# Recognition of a DUF6883 protein by a helical minibinder

The target, a DUF6883 domain-containing protein from Alphaproteobacteria: MARLPHAERAILDLTKLEDYCLSSTHTRGRHKARVFGEALGIGANEAAWLRLALLAGVRTADAAEVGKDSFGTRWRADVAVARHDRRIVVRTLWILRTDEQAPRFVTCWVL

The starting binder, 65 residues long: NRLSALLDEMKEVGAYDMFKDQIELVMRLAAEQAAGISSEDAITEEDAYEMLKQDFEDYLEEVRR

A model of the two together, with the target as the first chain:
């Protein structure tokens, strides 16, 4: 099984979680936010928590390269996340740009 | 239609494979709602398009930074 290259250096922009994936008022994000709320009991106020959980979990997550071009390599990583008595898997997508050694978060959703 | 145009744009820039599983999921959920199948996760075709468009725009932002 592959790992996300340079996972310890991964960059996750908090606003992608707070303002989209966990935002129940975001027109495009409300479906993702509802599922996160049902699965873990979290919303936008827990974005910093989820960011840290994903950054920690991605270091050992099962990952796969799902594309490559001159811009870089594209990765999928399925991160186990636990909160209280709940356990889920979050599929995360990343881009590792050519000439960088830090994968950049694109988006995620609950599996 | 606009969903098909979005998928074609993803293929043109080489991003389709990255989003393939998400595309299949949201298209299935939208088809279930259109067919009247009761589901907690049901979404409209418009919701599917808007979510995929946002994910793709976030991808383009990270590639272009």
């Amino acid at each position: 099984m592959a790992r996300l290259p340079h996972a310890e250096r991964a960059i996750l922009d908090l606003t992608k979680l707070e303002d989209y994936c966990l935002s129940s008022t975001h027109t495009r994000g409300r479906h993702k936010a509802r599922v996160f709320g049902e699965a873990l009991g979290i919303g936008a106020n827990e974005a910093a928590w989820l960011r840290l959980a994903l950054l920690a979990g991605v270091r050992t997550a099962d990952a796969a390269e799902v594309g490559k071009d001159s811009f870089g390599t594209r990765w999928r990583a399925d991160v186990a996340v636990a909160r209280h008595d709940r356990r889920i898997v979050v599929r995360t997508l990343w881009i590792l740009r050519t000439d960088e050694q830090a994968p950049r978060f694109v988006t995620c959703w609950v599996l | 239609n606009r969903l098909s145009a979005l998928l074609d744009e993803m293929k043109e820039v080489g991003a389709y494979d990255m989003f393939k599983d998400q595309i299949e999921l949201v298209m299935r959920l939208a088809a279930e709602q259109a067919a009247g199948i009761s589901s907690e996760d049901a979404i409209t075709e418009e919701d599917a398009y808007e979510m995929l468009k946002q994910d793709f725009e976030d991808y383009l932002e990270e590639v272009r930074r």

The site on the target combined basic side chains with hydrophobic surface. Its helices and a nearby loop presented K16, Y20, R28, R30, H31, K32 and R34, while its strands offered V66, L93, I95, V106, T107 and W109 among the arginines R74, R91, R97 and R104. The binder met this surface mainly with its second and third helices.

All structures and effects on binding described here were computational judgments of a modelled interface, and none was measured. Each variant was made by substitution in the running best binder, initially the starting design, and compared with it.

## 1. Q54D

With Q54D, the predicted affinity for the target fell sharply. Q54, in helix 3, had lain against target Y20 and R28 and hydrogen-bonded to R28; the variant could not be placed reliably. Although aspartate complements arginine in charge, it may have been too short to preserve this fit.

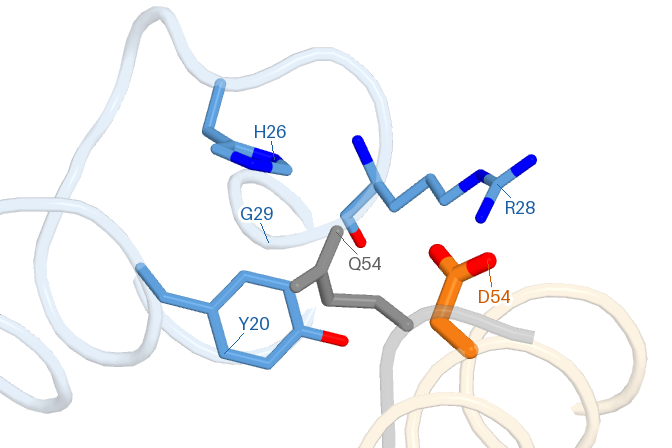
Q54D near target Y20, H26 and R28, with the old side chain gray, the new one orange and target residues blue. These views use one predicted model apiece and draw its polar contacts as dashes; only those that persist from model to model count as bonds in the text.

## 2. A42T

The complex bearing A42T was predicted to be about as tight as that of the running best. Neither side chain at this loop position held a lasting contact with the target, which probably explains the tolerance. The substitution was not retained.

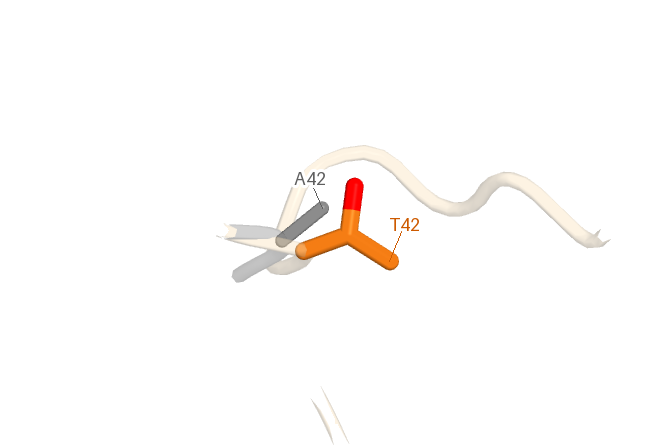
A42T, with no target residue near enough to be drawn.

## 3. Q22I/D55V/Y59W/R64D

The Q22I/D55V/Y59W/R64D variant performed far worse in prediction than the running best and had no dependable binding mode. Binder D55 had hydrogen-bonded to target Y20 and T107 and paired with K32, interactions that a valine side chain cannot make. That loss was a plausible cause, though inseparable from the other changes.

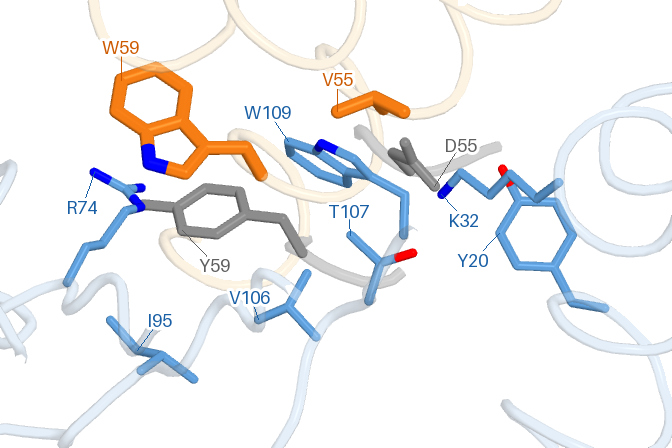
D55V and Y59W among target Y20, K32, R74, V106 and T107.

## 4. E40D

With E40D, the computed affinity stayed roughly where it was. This loop residue hydrogen-bonded to target R34 through its backbone both before and after, so side-chain length apparently mattered little. E40 was kept.

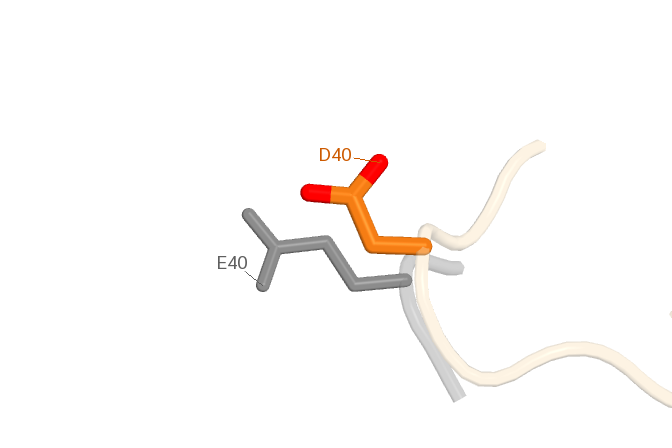
E40D, with no target residue within drawing distance.

## 5. M18F/Q22A/D55L/E62D

The complex bearing M18F/Q22A/D55L/E62D was predicted to be much looser, and its geometry was uncertain. Alanine could not reproduce the hydrogen bond from binder Q22 to target W109, nor leucine the polar network of binder D55. Such losses could have masked any effect of the other substitutions.

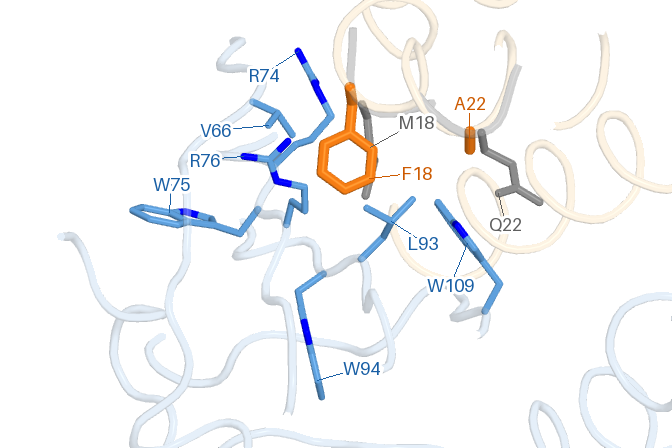
M18F and Q22A laid onto the earlier pose, near target V66, R74, L93 and W109.

## 6. D17F/Q22S/M51Y/Y59M

Against the target, the D17F/Q22S/M51Y/Y59M variant was computed to perform far worse. Binder M51 had rested on target H31 and K32, and binder Y59 had hydrogen-bonded to target R74. Added bulk at 51 or the missing hydroxyl at 59 may have contributed, but no trustworthy arrangement emerged to show it.

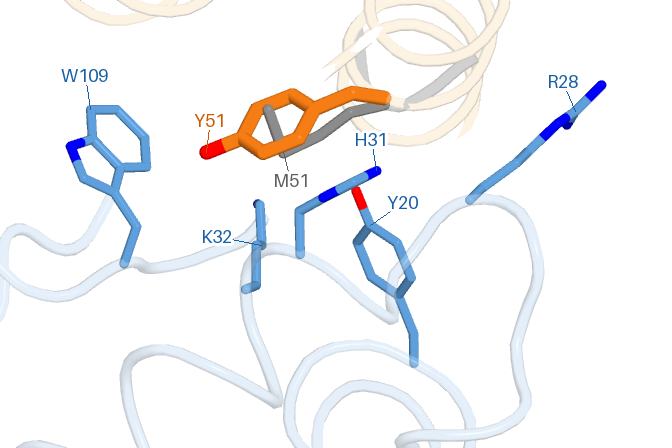
M51Y beside target Y20, R28, H31 and K32.

## 7. D21K/D41P/D47E/E61D

With D21K/D41P/D47E/E61D, the expected affinity dropped steeply, and the binder found no well-defined placement. Each original residue had formed a salt bridge. The charge reversal at 21 was a natural suspect, since it put lysine where aspartate had paired with target R76 and R91.

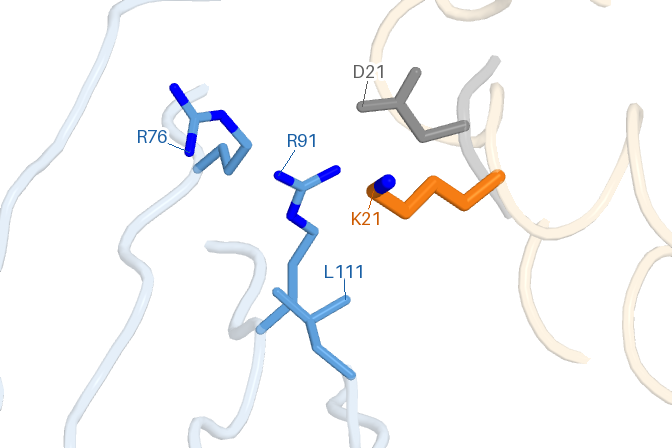
D21K near target R76, R91 and L111.

## 8. A15E/Q22L/D41F/D58F

The modelled complex bearing A15E/Q22L/D41F/D58F was likely far looser, with no reliable orientation. Hydrophobic side chains replaced binder Q22 and D41, the polar partners of target W109 and R34 respectively. Binder A15 and D58 had only grazed the target, but their larger replacements may also have interfered.

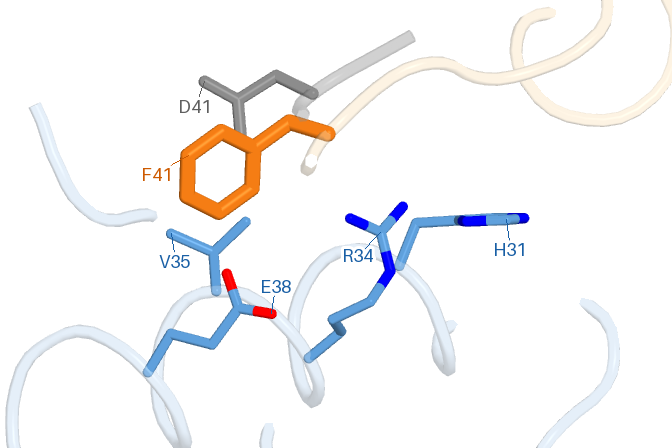
D41F near target H31, R34, V35 and E38.

## 9. M51Y

The M51Y variant performed far worse in prediction. Tyrosine preserved methionine's backbone hydrogen bond to target Y20 and its packing against H31 and K32, so local contacts did not explain the result. Farther along helix 3, binder E61 and E62 lost their respective salt bridges to target K16 and R104, suggesting that the ring had altered how the helix sat.

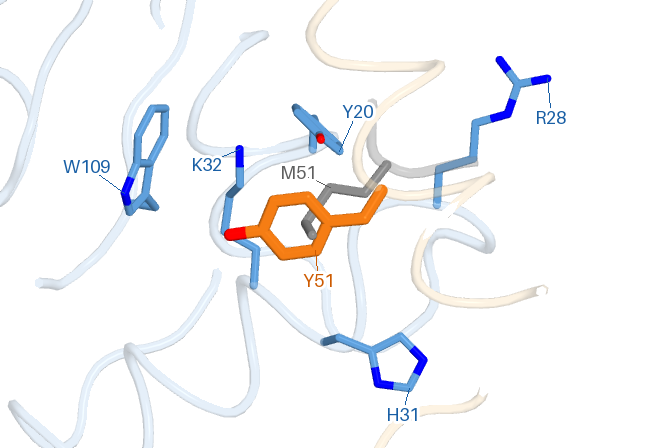
M51Y with target Y20, H31, K32 and W109.

## 10. E62Y

With E62Y, the predicted affinity fell a long way. Glutamate had bridged target K16 and R104 while its backbone bonded to R97. Tyrosine instead lay against target F71, R74 and I95 and hydrogen-bonded to D69, and binder M18 lost part of its packing. The new aromatic contacts seemingly could not repay these losses.

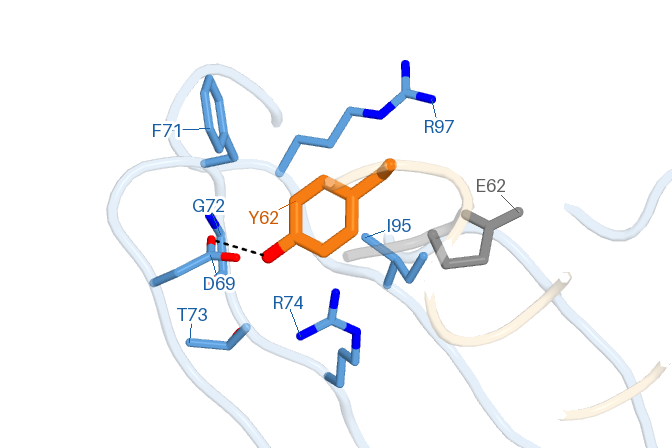
E62Y near target D69, F71, R74 and I95, with the old binder laid onto the new pose.

## 11. D41E/M51T/Q54W/R65D

The complex bearing D41E/M51T/Q54W/R65D was expected to be much looser and could not be modelled with confidence. Tryptophan may have been too large for the place of binder Q54 against target Y20 and R28, and β-branched threonine suits a helix less well than methionine. Neither effect was isolated.

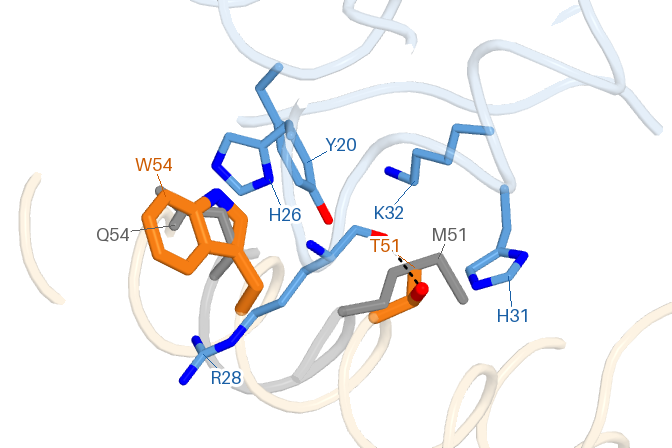
Q54W and M51T near target Y20, R28, H31 and K32.

## 12. L25R

The L25R variant performed far better in prediction and became the running best. L25, in helix 2, had made no persistent target contact, and arginine only brushed target V110. Elsewhere, binder D41 and A42 gained backbone hydrogen bonds to target H31 and R34 respectively, while D41 gave up both its salt bridge to R34 and its unfavorable proximity to target E38. The benefit may have been indirect, since the arginine's own contact hardly accounted for it.

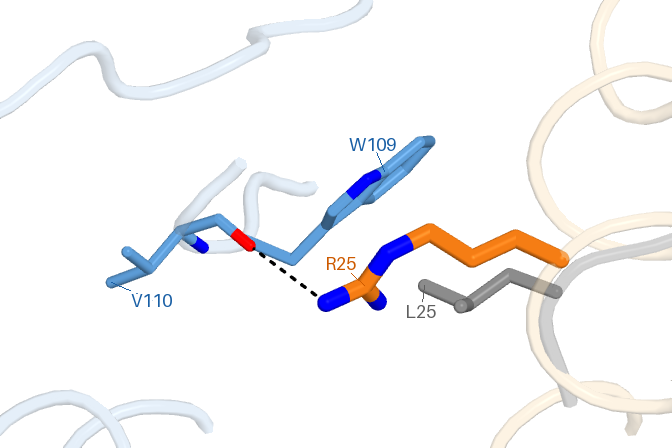
L25R near target W109 and V110.

## 13. Q54W/E57W/Y59E/R64E

With Q54W/E57W/Y59E/R64E, the computed affinity fell far below that of the L25R design, and no credible docking remained. Binder Q54 and E57 had held target R28 by a hydrogen bond and a salt bridge, and binder Y59 had covered target R74 and V106. Disturbing both regions probably deprived helix 3 of much of its support.

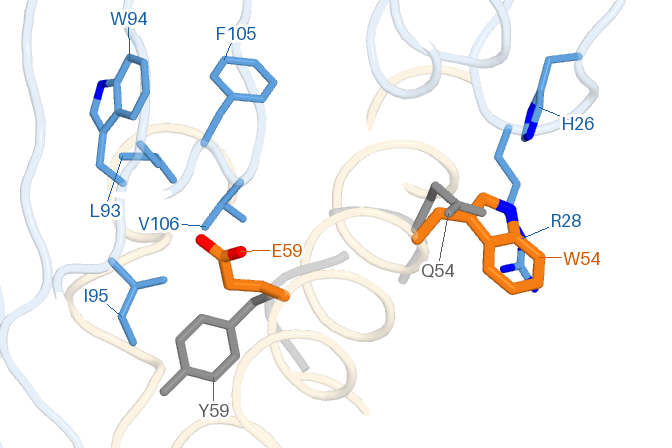
Q54W and Y59E laid onto the earlier pose, near target H26, R28, I95 and V106.

## 14. G14D/D41N/K53Q/E62A

The complex bearing G14D/D41N/K53Q/E62A was predicted to be far looser. Binder A62 kept the backbone bond to target R97 but could not form salt bridges with K16 and R104, and binder N41 let go of target H31. Positions 14 and 53 retained their backbone bond and packing, respectively, leaving 62 and 41 as likelier sources of the decline.

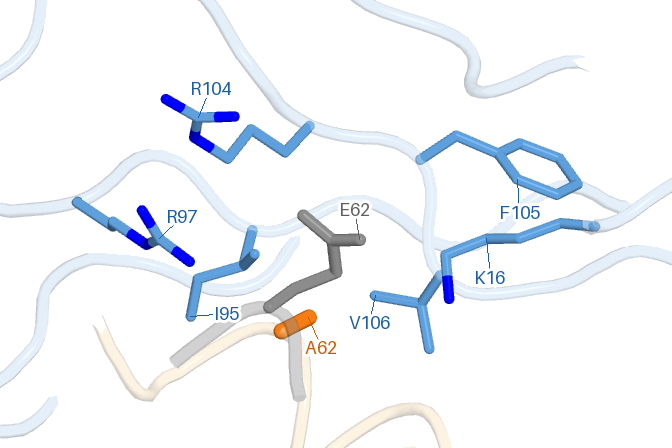
E62A near target K16, R97 and R104.

## 15. Q22L/R25I/D47W/R64Y

The Q22L/R25I/D47W/R64Y variant was computed to perform worse than the running best. Every new side chain found target surface: L22 on W109, I25 on R91 and L111, W47 on H31, and Y64 on F71. However, the salt bridge from binder D47 to target R30 disappeared, as did backbone bonds from binder G14, E40 and D41. Added packing apparently did not make up for what was removed.

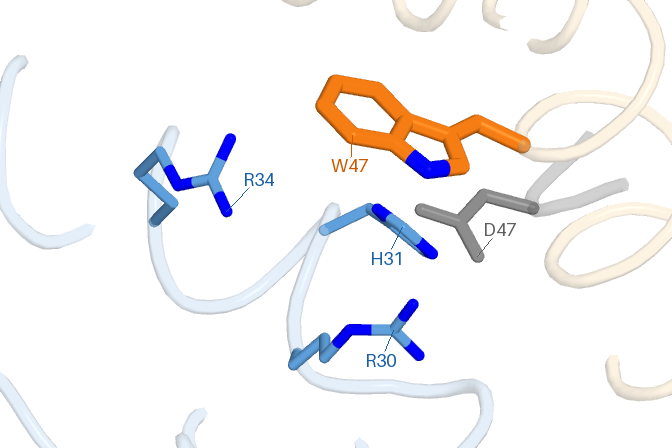
D47W beside target R30, H31 and R34.

## 16. M51Y

With M51Y, now in the presence of binder R25, the predicted affinity again fell sharply. Tyrosine still touched target K32 but lost methionine's contacts with Y20 and H31, and the backbone bonds from binder D41 and A42 vanished. The same outcome in two backgrounds suggested that this position accommodated a flexible chain better than a rigid ring.

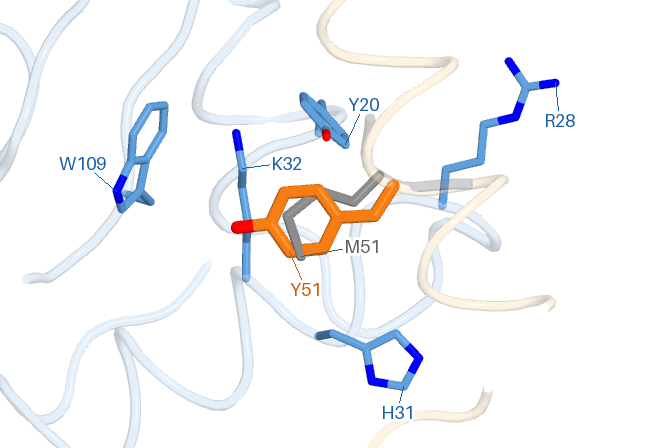
M51Y among target Y20, R28, H31 and K32.

## 17. M18F/Q33Y/M51E/E61Y

The complex bearing M18F/Q33Y/M51E/E61Y was predicted to be tighter, and all four substitutions joined L25R in the running best. Binder F18 lay against target R74, W75 and L93, gaining W75 while giving up methionine's contacts with V66 and V106. Binder E51 kept the backbone bond to target Y20 and packed against K32, bringing an acid to a basic region, though without a salt bridge. Binder D47 also gained a hydrogen bond to target H31.

Neither new tyrosine engaged the target steadily, and E61Y removed a salt bridge to target K16. F18 and E51 were thus plausible contributors, but no single substitution could be credited.

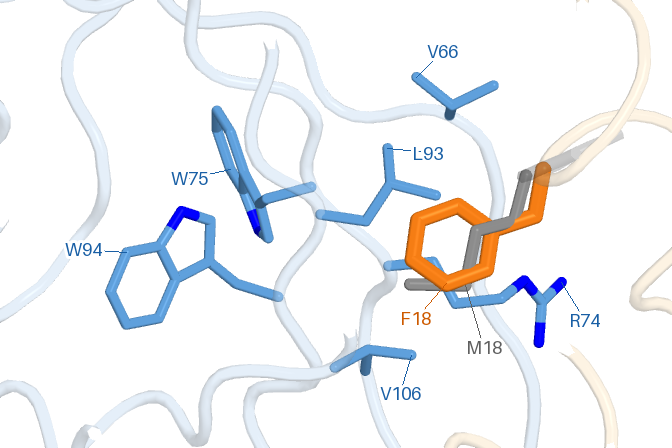
M18F near target V66, R74, W75, L93 and V106.

## 18. Q22D

The Q22D variant performed far worse in prediction. Aspartate lay against target W109 as glutamine had, while binder D47 lost its hold on target H31. A short, strongly hydrated carboxylate may have been a poorer neighbor for the indole ring than a neutral amide.

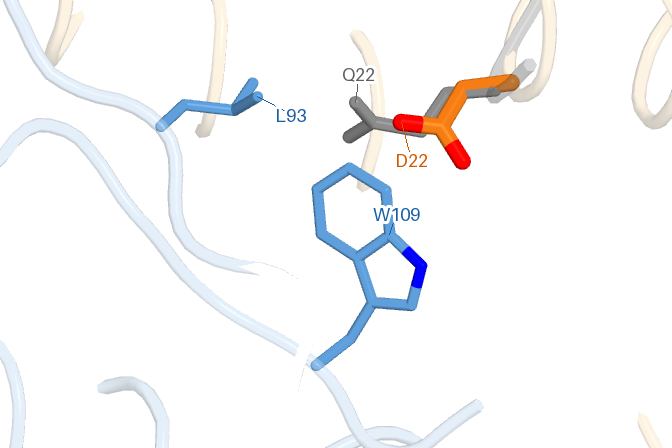
Q22D beside target L93 and W109.

## 19. F18A/E51D/Q54V/E62D

With F18A/E51D/Q54V/E62D, the expected affinity dropped greatly, and the binder's position became uncertain. Every substitution shortened an interface side chain. Loss of the ring against target L93 and the amide at target R28, together with the reduced reach of both acids, probably acted in combination.

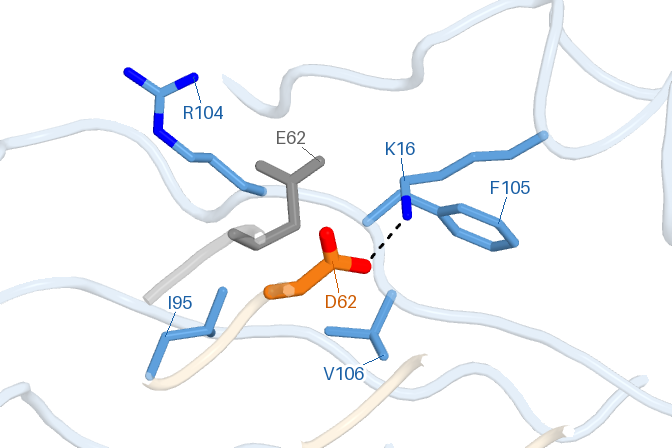
E62D near target K16, R104 and V106.

## The resulting design

The overall best was variant 17, which carried M18F/L25R/Q33Y/M51E/E61Y relative to the starting design. It was predicted to bind far better than that design, with a confidently modelled interface.

Its sequence: NRLSALLDEMKEVGAYDFFKDQIERVMRLAAEYAAGISSEDAITEEDAYEELKQDFEDYLYEVRR

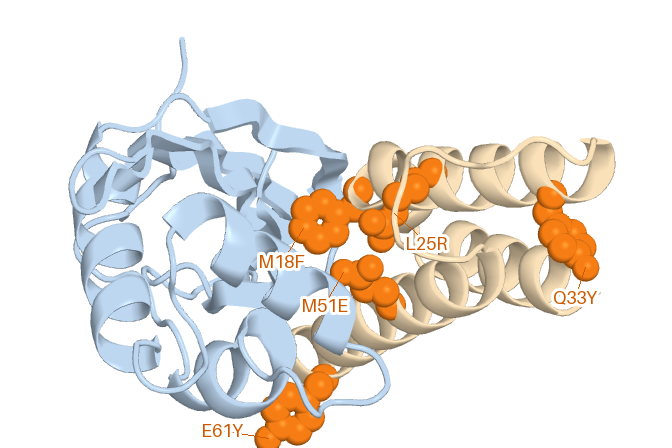
The whole final complex, with the target pale blue, the binder pale orange and side chains that differ from the start as orange spheres.

The predictions favored an acidic helix 3 matched to the target's basic residues: binder D47 at R30, E50 and E57 at R28, D55 at K32 with hydrogen bonds to Y20 and T107, and E62 at K16 and R104. They favored glutamine at 54, against target Y20 and R28, and at 22, against target W109. Binder F18, F19, Y59 and V63 supplied hydrophobic packing over the target's strands. Position 51 accepted flexible methionine or glutamate, and arginine at 25 gave a large predicted gain despite little direct contact.

The clearest changes to avoid, each tested alone, were aspartate at 22 or 54 and tyrosine at 51 or 62. Combined variants argued less directly against hydrophobic residues at 55, lysine at 21 and shorter side chains at 62. Overall, the predictions favored polar side chains of suitable reach and charge over added bulk or negative charge alone.